Side-chain changes in a minibinder for a phage XkdN-like protein

The target is a phage XkdN-like protein from an unclassified Lysinibacillus.

Target sequence: MNDKNLDKEDLLRVEDSIIDGLLRAVESNQTETKKVTISRDGKNLFSFSVNPIPEEKYDQIQDLATKFKDNKAGIKVPVETDHPKMRAMLIYEATIKEDRVRLWDNKDYWKATNVLTGTQLIEKALRAGEKSAVVQIIDDISGYTIEAEDMLKNSSEQEEE

Starting binder sequence: SRDEMEDELHRLLYRFADSPSPEEAEAILDSIDELADDYYKEYDPPYYLWLRRIARRYRRALR

The predicted pose of the binder on its target:
């Protein structure tokens, strides 16, 4: 390839390929779905599908599961987080609407388990390890990676120096 | 253990809420970052990321 004078058609193809990749990324964020099956003692009990959760929604859910205390400077400090409740809320939010209606918001199941919300049903229906495993799936499809945060932490430290 | 990590984090956050001096506040935030890196990064990655963002926001507010 002549790097002094790239053909206009080659440059346009590269730009079109990048735009196509961007559009595919946007589409996958909107339609990426993962099916989860809860199994115990070698038997499948039920299944539901989850979507990615955007960062803003994670923050909202974490805030709702968190007790805040104001300090004297007016800063709200997140002093206690109810992690079981937070995980159940994340699972509820990530569950596709059809499966929320069928499972988590099913009033017959609420009556049978003596709960008042879909989140409470999740807390009763799933074991701690199952909730953690489902949340890990949600994290993976939502793009929360330790490598990405490590890059951000290193960049911030460099900027502060 | 997880319980010990959560107890230590709660102590640090309550201490930060008790309006420490700027130097003590920075030390508490450093301890929160260390606890996040050493424990929550593996045990609860979204909570780890949330803590990291909160600590950065508080450092900016202290400036």
């Amino acid at each position: 390839m002549n790097d002094k004078n790239l053909d206009k058609e080659d440059l346009l193809r590269v730009e079109d390929s990048i735009i196509d990749g961007l559009l595919r990324a946007v589409e996958s964020n909107q339609t990426e779905t993962k099916k989860v099956t809860i199994s115990r003692d070698g038997k499948n009990l039920f299944s539901f599908s989850v979507n990615p959760i955007p960062e803003e929604k994670y923050d909202q859910i974490q805030d709702l599961a968190t007790k805040f205390k104001d300090n004297k400077a007016g800063i709200k400090v997140p002093v206690e987080t109810d992690h079981p409740k937070m995980r159940a809320m994340l699972i509820y939010e990530a569950t596709i609407k059809e499966d929320r209606v069928r499972l988590w918001d099913n009033k017959d199941y609420w009556k049978a388990t003596n709960v008042l919300t879909g989140t409470q049903l999740i807390e009763k229906a799933l074991r701690a390890g199952e909730k953690s495993a489902v949340v890990q799936i949600i994290d993976d499809i939502s793009g929360y990676t330790i490598e990405a945060e490590d890059m951000l932490k290193n960049s911030s430290e460099q900027e502060e120096e | 253990s997880r319980d010990e990590m959560e107890d230590e984090l709660h102590r640090l956050l309550y201490r930060f809420a008790d309006s420490p001096s700027p130097e003590e506040a920075e030390a508490i935030l450093d301890s929160i970052d260390e606890l996040a890196d050493d424990y929550y990064k593996e045990y609860d990655p979204p909570y780890y990321l949330w803590l990291r963002r909160i600590a950065r926001r508080y450092r900016r507010a202290l400036r």

All structures and binding effects described here are computed, not measured, and may be mistaken.

The first variant, R2M+L13I, is predicted to weaken binding greatly relative to the starting binder, which remains the working design. In the binder's first helix, Arg2 lies near the target's like-charged Arg87, while Leu13 rests against target Val77, Pro78 and Val79. Branched isoleucine may fit that surface poorly, but the variant has no reliable modelled placement to confirm this.

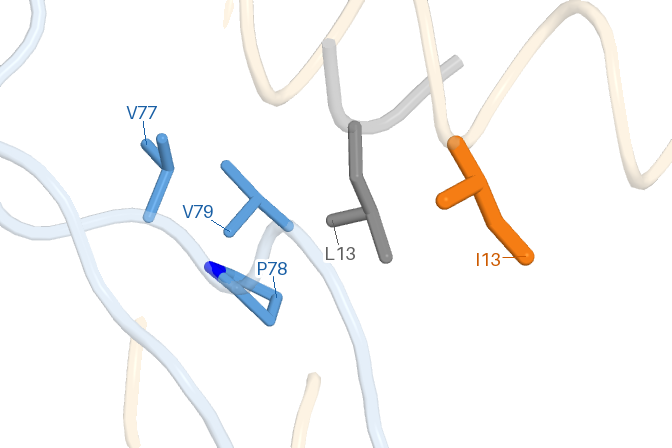
Binder change L13I beside target Val77, Pro78 and Val79, with the old side chain gray, the new one orange and target residues blue. Only one of the repeated predictions is pictured each time, with dashes for its possible hydrogen bonds; some don't hold up in repeat predictions, and the text doesn't count them.

With L13Y+Y58Q, computed binding goes down. Binder Tyr13 keeps target Val77 and Pro78 but loses Val79. In the third helix, Gln58 preserves a hydrogen bond to the target's Lys76 backbone while giving up the old ring's contact with Ile75 and Val77. Reduced nonpolar contact may contribute, and the starting binder is retained.

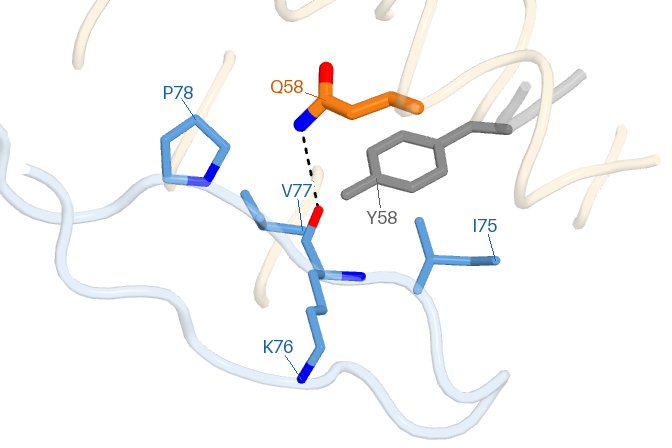
Y58Q beside target Ile75, Lys76, Val77 and Pro78.

H10F+Y58L is expected to be a much stronger binder and becomes the working design. Where binder His10 touched only target Glu80, Phe10 lies along the whole stretch from Pro78 to Thr81. Binder Leu58 merely grazes the target and lacks the hydrogen bond to Lys76, while binder Glu6 and Trp50 gain hydrogen bonds to target His83 and Asp63, respectively. The phenyl ring's broad cover of the strand is the likeliest benefit, although neither change is tested alone.

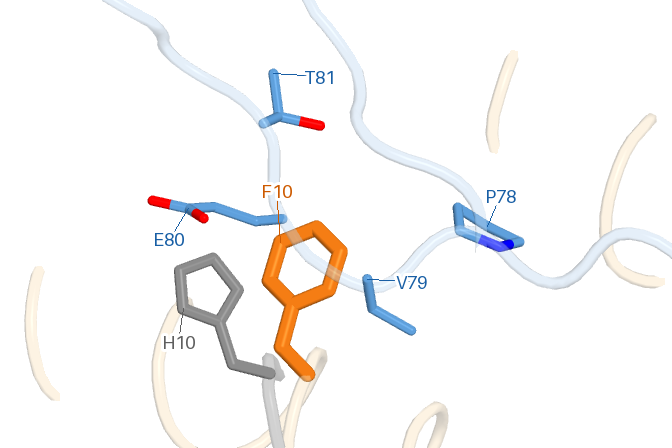
H10F beside target Pro78, Val79, Glu80 and Thr81.

Computed binding falls sharply with F16E+I54V, which is discarded. Binder Phe16 and Ile54 had covered target Val77 and Pro78, respectively. No dependable complex emerges, but placing a charge by the valine and shortening the side chain by the proline could both erode this hydrophobic patch.

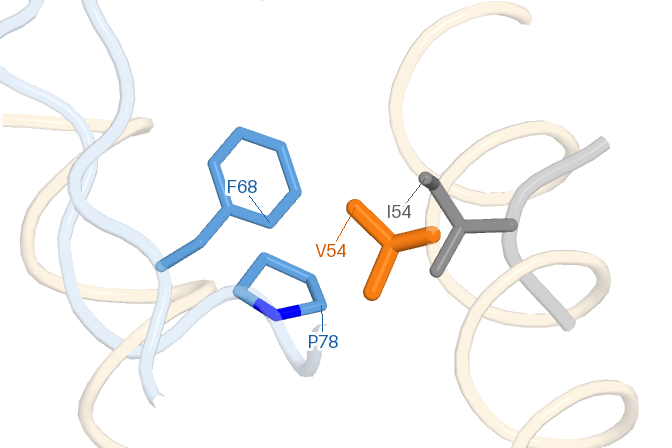
I54V laid onto the working design's pose, beside target Phe68 and Pro78.

Y14R+S19A is expected to hurt and is set aside. Binder Tyr14 had touched target Val79, and Ser19, in a loop, had brushed Lys72; neither replacement holds a steady contact. Binder Arg57 also loses a hydrogen bond to the target's Lys76 backbone. Which of these losses matters is unclear.

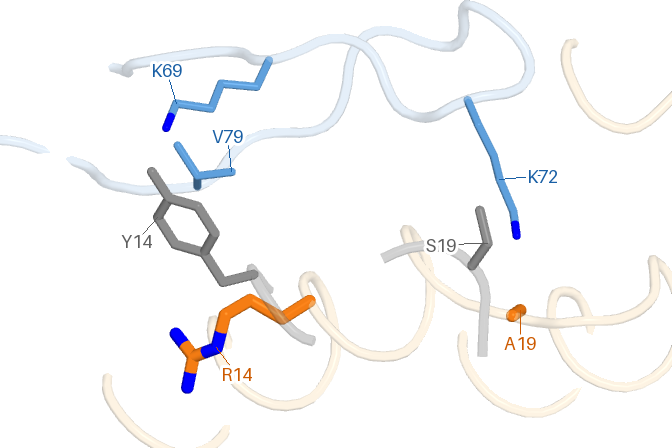
Y14R and S19A near target Lys69, Lys72 and Val79.

E6T+P46I is predicted to weaken binding severely and is not kept. Binder Glu6 had hydrogen-bonded to target His83. Pro46, near the start of the third helix, had nestled against target Tyr58, Asp139 and Tyr144, with its backbone bonded to Gln62. Losing proline's compact, rigid ring may disturb this site, though the variant's position is too uncertain to tell.

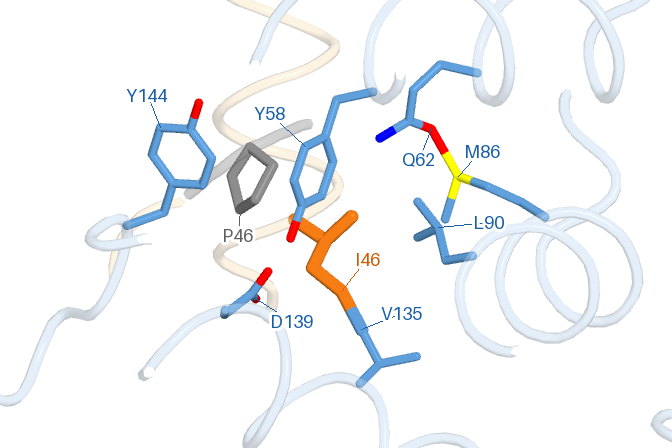
P46I among target residues including Tyr58, Gln62, Asp139 and Tyr144.

Y47T+W50N is expected to be a far weaker binder and is also dropped. Binder Tyr47 had contacted target Gln62, Thr81, His83 and Met86, while Trp50 lay against Gln62, Thr66 and Pro78 and hydrogen-bonded to Asp63. The variant cannot be placed with confidence, plausibly because small polar side chains cannot fill the space these rings leave.

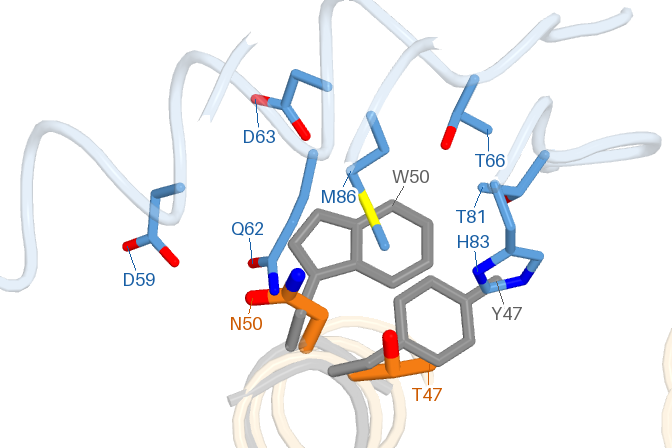
W50N and Y47T laid onto the working design's pose, near target Gln62, Asp63, Thr66, Thr81, His83 and Met86.

R2S+F10M lowers computed binding, so the working design stands. Binder Ser2 removes the like-charge pairing with target Arg87, but Met10 only skims Val79 and Glu80. The binder shifts, with its Phe16, Ala17 and Ser19 gaining contacts as Glu6 and Leu13 lose theirs. This suggests that a flat ring at position 10 seats the first helix better than a flexible chain.

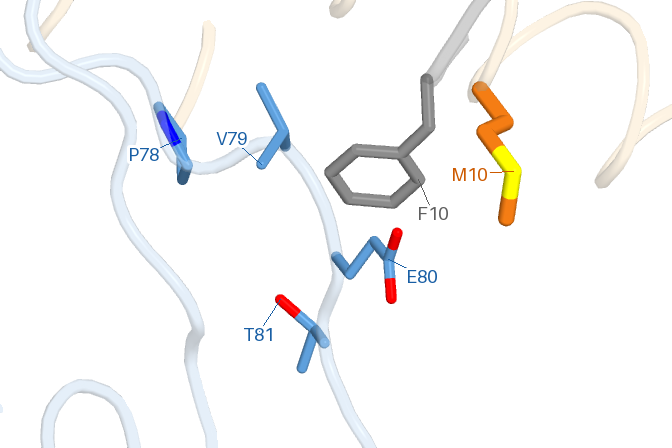
F10M beside target Pro78, Val79, Glu80 and Thr81.

P45L+W50R is expected to hurt badly and is abandoned. Binder Pro45 had only slight contact with target Tyr144, whereas Trp50 was extensively engaged. Arginine could in principle pair with target Asp63, but it lacks the indole's broad nonpolar face. With no trustworthy complex, that explanation remains tentative.

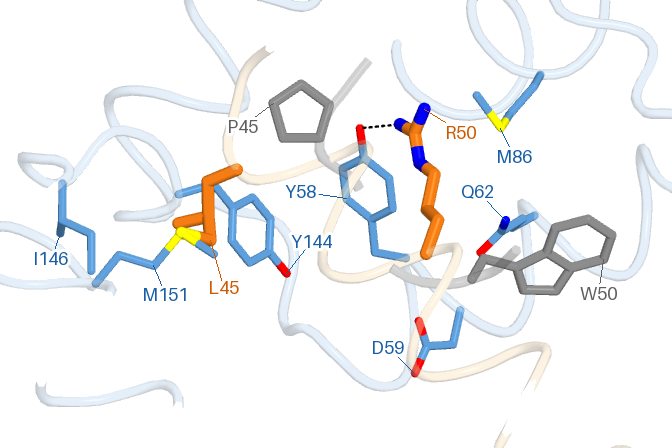
W50R and P45L near target Tyr58, Asp59, Gln62 and Tyr144.

Computed binding goes up with L13F+Y47R, which becomes the working design. Binder Phe13 covers target Val77 and Pro78, as leucine did. Arg47 gives up target Met86 but keeps Thr81 and His83, and now hydrogen-bonds to Gln62 as well as Thr81. Elsewhere, the backbone of binder Ala17 bonds to target Asn71, and binder Ile54 reaches Phe68. Arginine's long, hydrogen-bonding side chain seems suited to this polar site, but the two changes share the credit.

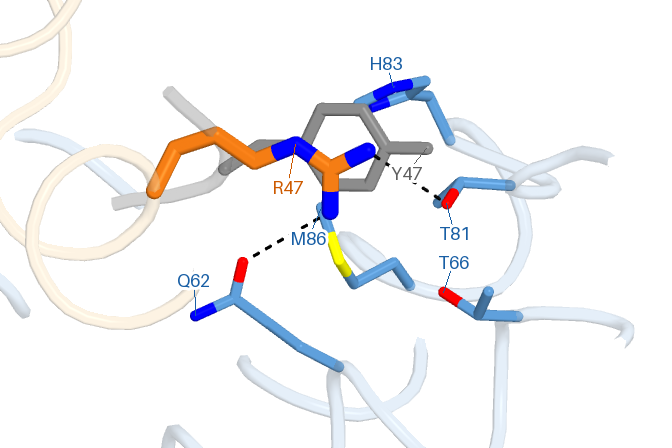
Y47R among target Gln62, Thr66, Thr81, His83 and Met86.

F10Y+Y43R is predicted to weaken binding and is not adopted. Binder Tyr10 adds hydrogen bonds to the backbone and side chain of target Thr81, and Arg43, in the second helix, just reaches Thr145. However, binder Ala17 loses its bond to target Asn71. The new hydroxyl may displace the first helix slightly, or its bonds may not repay the cost of shedding water.

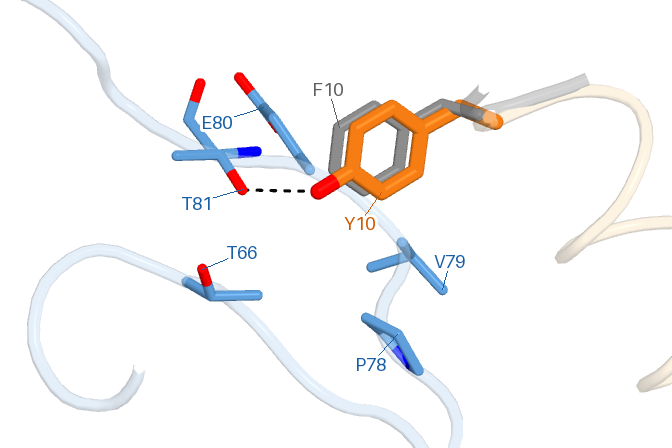
F10Y beside target Thr66 and Pro78 through Thr81.

Y14T+W50R brings a large drop in computed binding and is rejected. Binder Tyr14 has no steady target contact in the working design, so the loss of Trp50 from its place against target Gln62, Thr66 and Pro78 is the stronger suspect. As with the earlier replacements of this tryptophan, no credible complex is obtained.

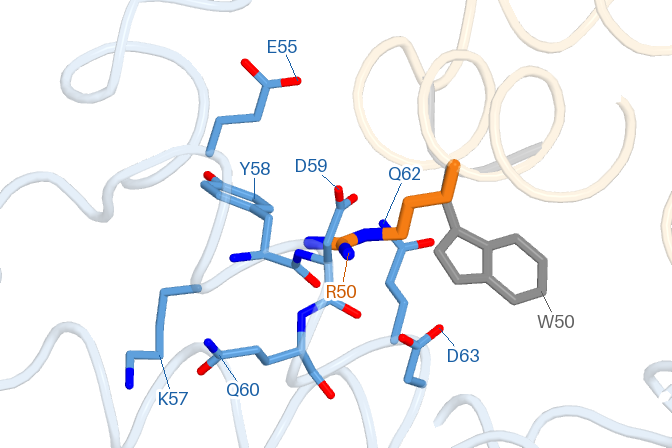
W50R laid onto the working design's pose, near target Asp59, Gln62 and Asp63.

A17R+Y43L is expected to be a much weaker binder, leaving the working design in place. Binder position 43 makes no steady contact before or after. Arg17 trades alanine's contact with target Val77 and backbone bond to Asn71 for contact with Val79 and the like-charged Lys69, and binder Trp50 parts from target Pro78. Added bulk and charge repulsion at position 17 are the probable causes.

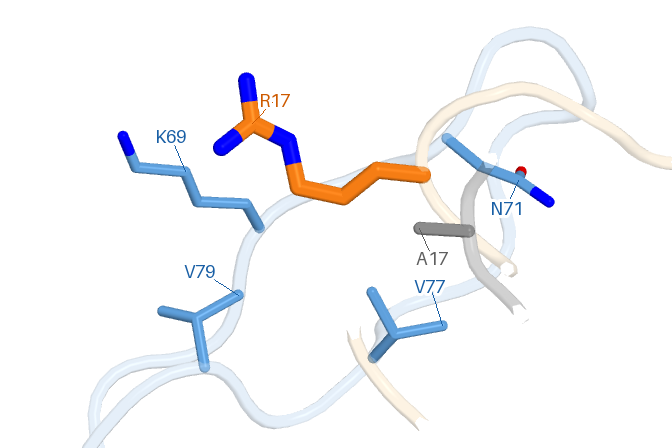
A17R among target Lys69, Asn71, Val77 and Val79.

E6H+Y43G leaves computed binding about the same and is not carried forward. Binder His6 touches and hydrogen-bonds to target His83 just as glutamate did, so a negative charge appears unnecessary there. Binder Gly43, like the tyrosine it replaces, has no lasting contact with the target.

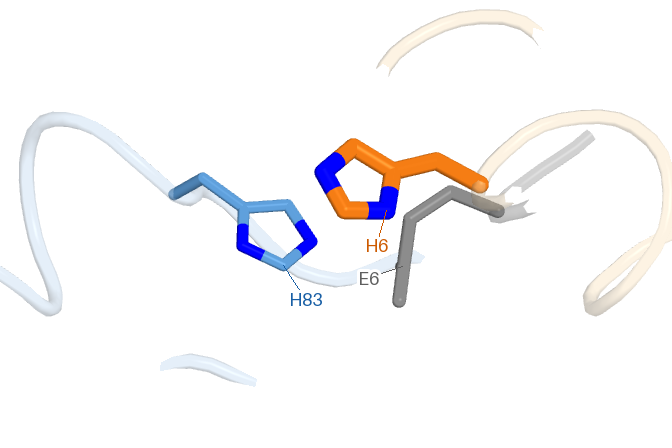
E6H beside target His83.

P46T+L58W is expected to hurt, and the working design is retained. Binder Thr46 preserves proline's contacts, while Trp58 spreads over target Ile75, Val77 and Pro78 and bonds to the Lys76 backbone. Yet binder Phe13 loses target Val77, Ala17 loses Asn71 and Ile54 loses Phe68. The large indole may win its contacts at its neighbors' expense, although a cost from replacing proline cannot be excluded.

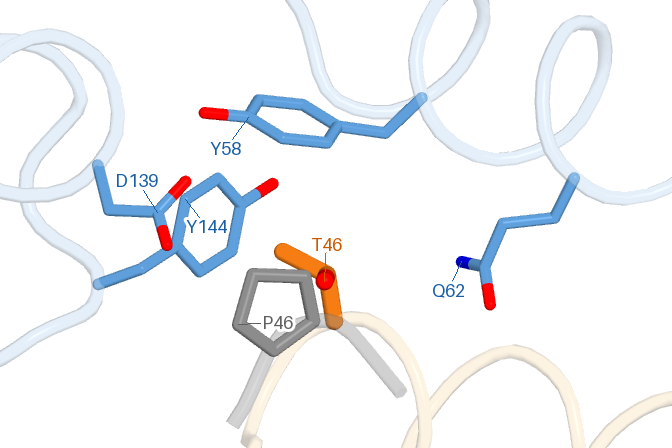
P46T among target Tyr58, Gln62, Asp139 and Tyr144.

Computed binding goes down steeply with E6L+F10Y, which is discarded. Binder Leu6 touches target His83 but cannot hydrogen-bond to it. Tyr10 bonds to the target's Thr81 backbone and keeps Glu80 but leaves Pro78 and Val79, and binder Ala17 again loses Asn71. The larger decline than with F10Y+Y43R hints that a polar side chain at position 6 is useful.

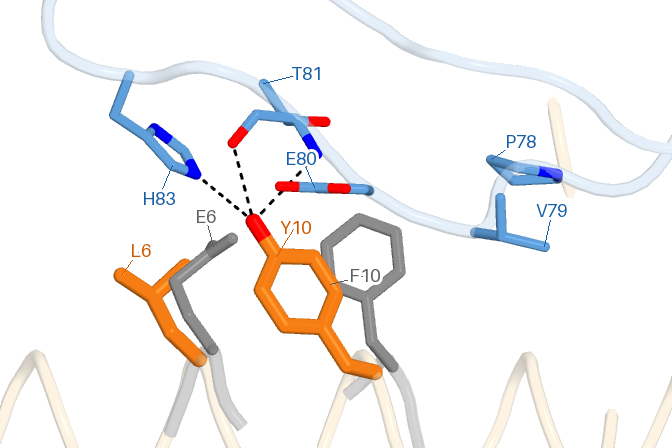
F10Y and E6L near target Pro78 through Thr81 and His83.

Y14V+L62A is predicted to make little difference and is not taken up. Binder position 14 has no steady contact as either tyrosine or valine, and position 62 only grazes target Ile75 as either leucine or alanine. Both appear peripheral to the interface.

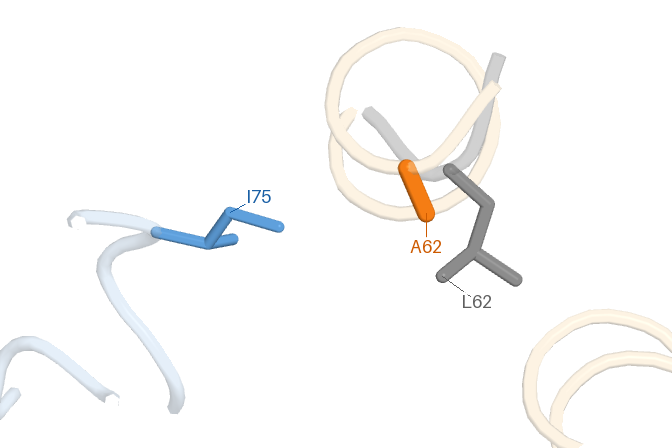
L62A beside target Ile75.

The best design overall carries H10F+L13F+Y47R+Y58L. It is predicted to bind much more strongly than the starting binder, through a confidently modelled interface.

Final binder sequence: SRDEMEDELFRLFYRFADSPSPEEAEAILDSIDELADDYYKEYDPPRYLWLRRIARRLRRALR

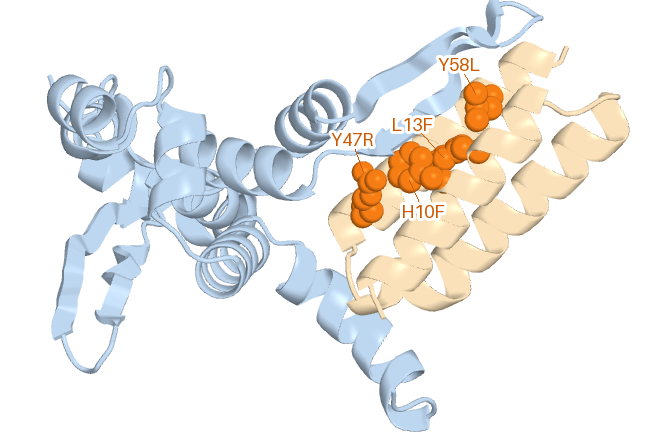
The final complex, with the target pale blue, the binder pale orange and side chains that differ from the start shown as orange spheres.

Because the changes come in pairs, preferences at single positions are inferences. The predictions favor nonpolar cover of the target strand from Val77 to Thr81, supplied by binder Phe10, Phe13, Phe16 and Ile54, with a small Ala17 alongside. Against the target's helices and adjoining strands, they favor binder Trp50 between Gln62, Thr66 and Pro78, Arg47 hydrogen-bonding to Gln62 and Thr81, and Pro46 against Tyr58 and Tyr144. A hydrogen-bonding glutamate or histidine at binder position 6 suits target His83, and binder Arg53 supplies a salt bridge to target Asp59.

The predictions argue against replacing binder Trp50 with asparagine or arginine, putting tyrosine or methionine at position 10, or introducing charge at positions 16 and 17. They also lean toward a modest leucine at binder position 58, where tryptophan, like tyrosine at position 10, adds local interactions in a variant that is expected to bind more weakly overall.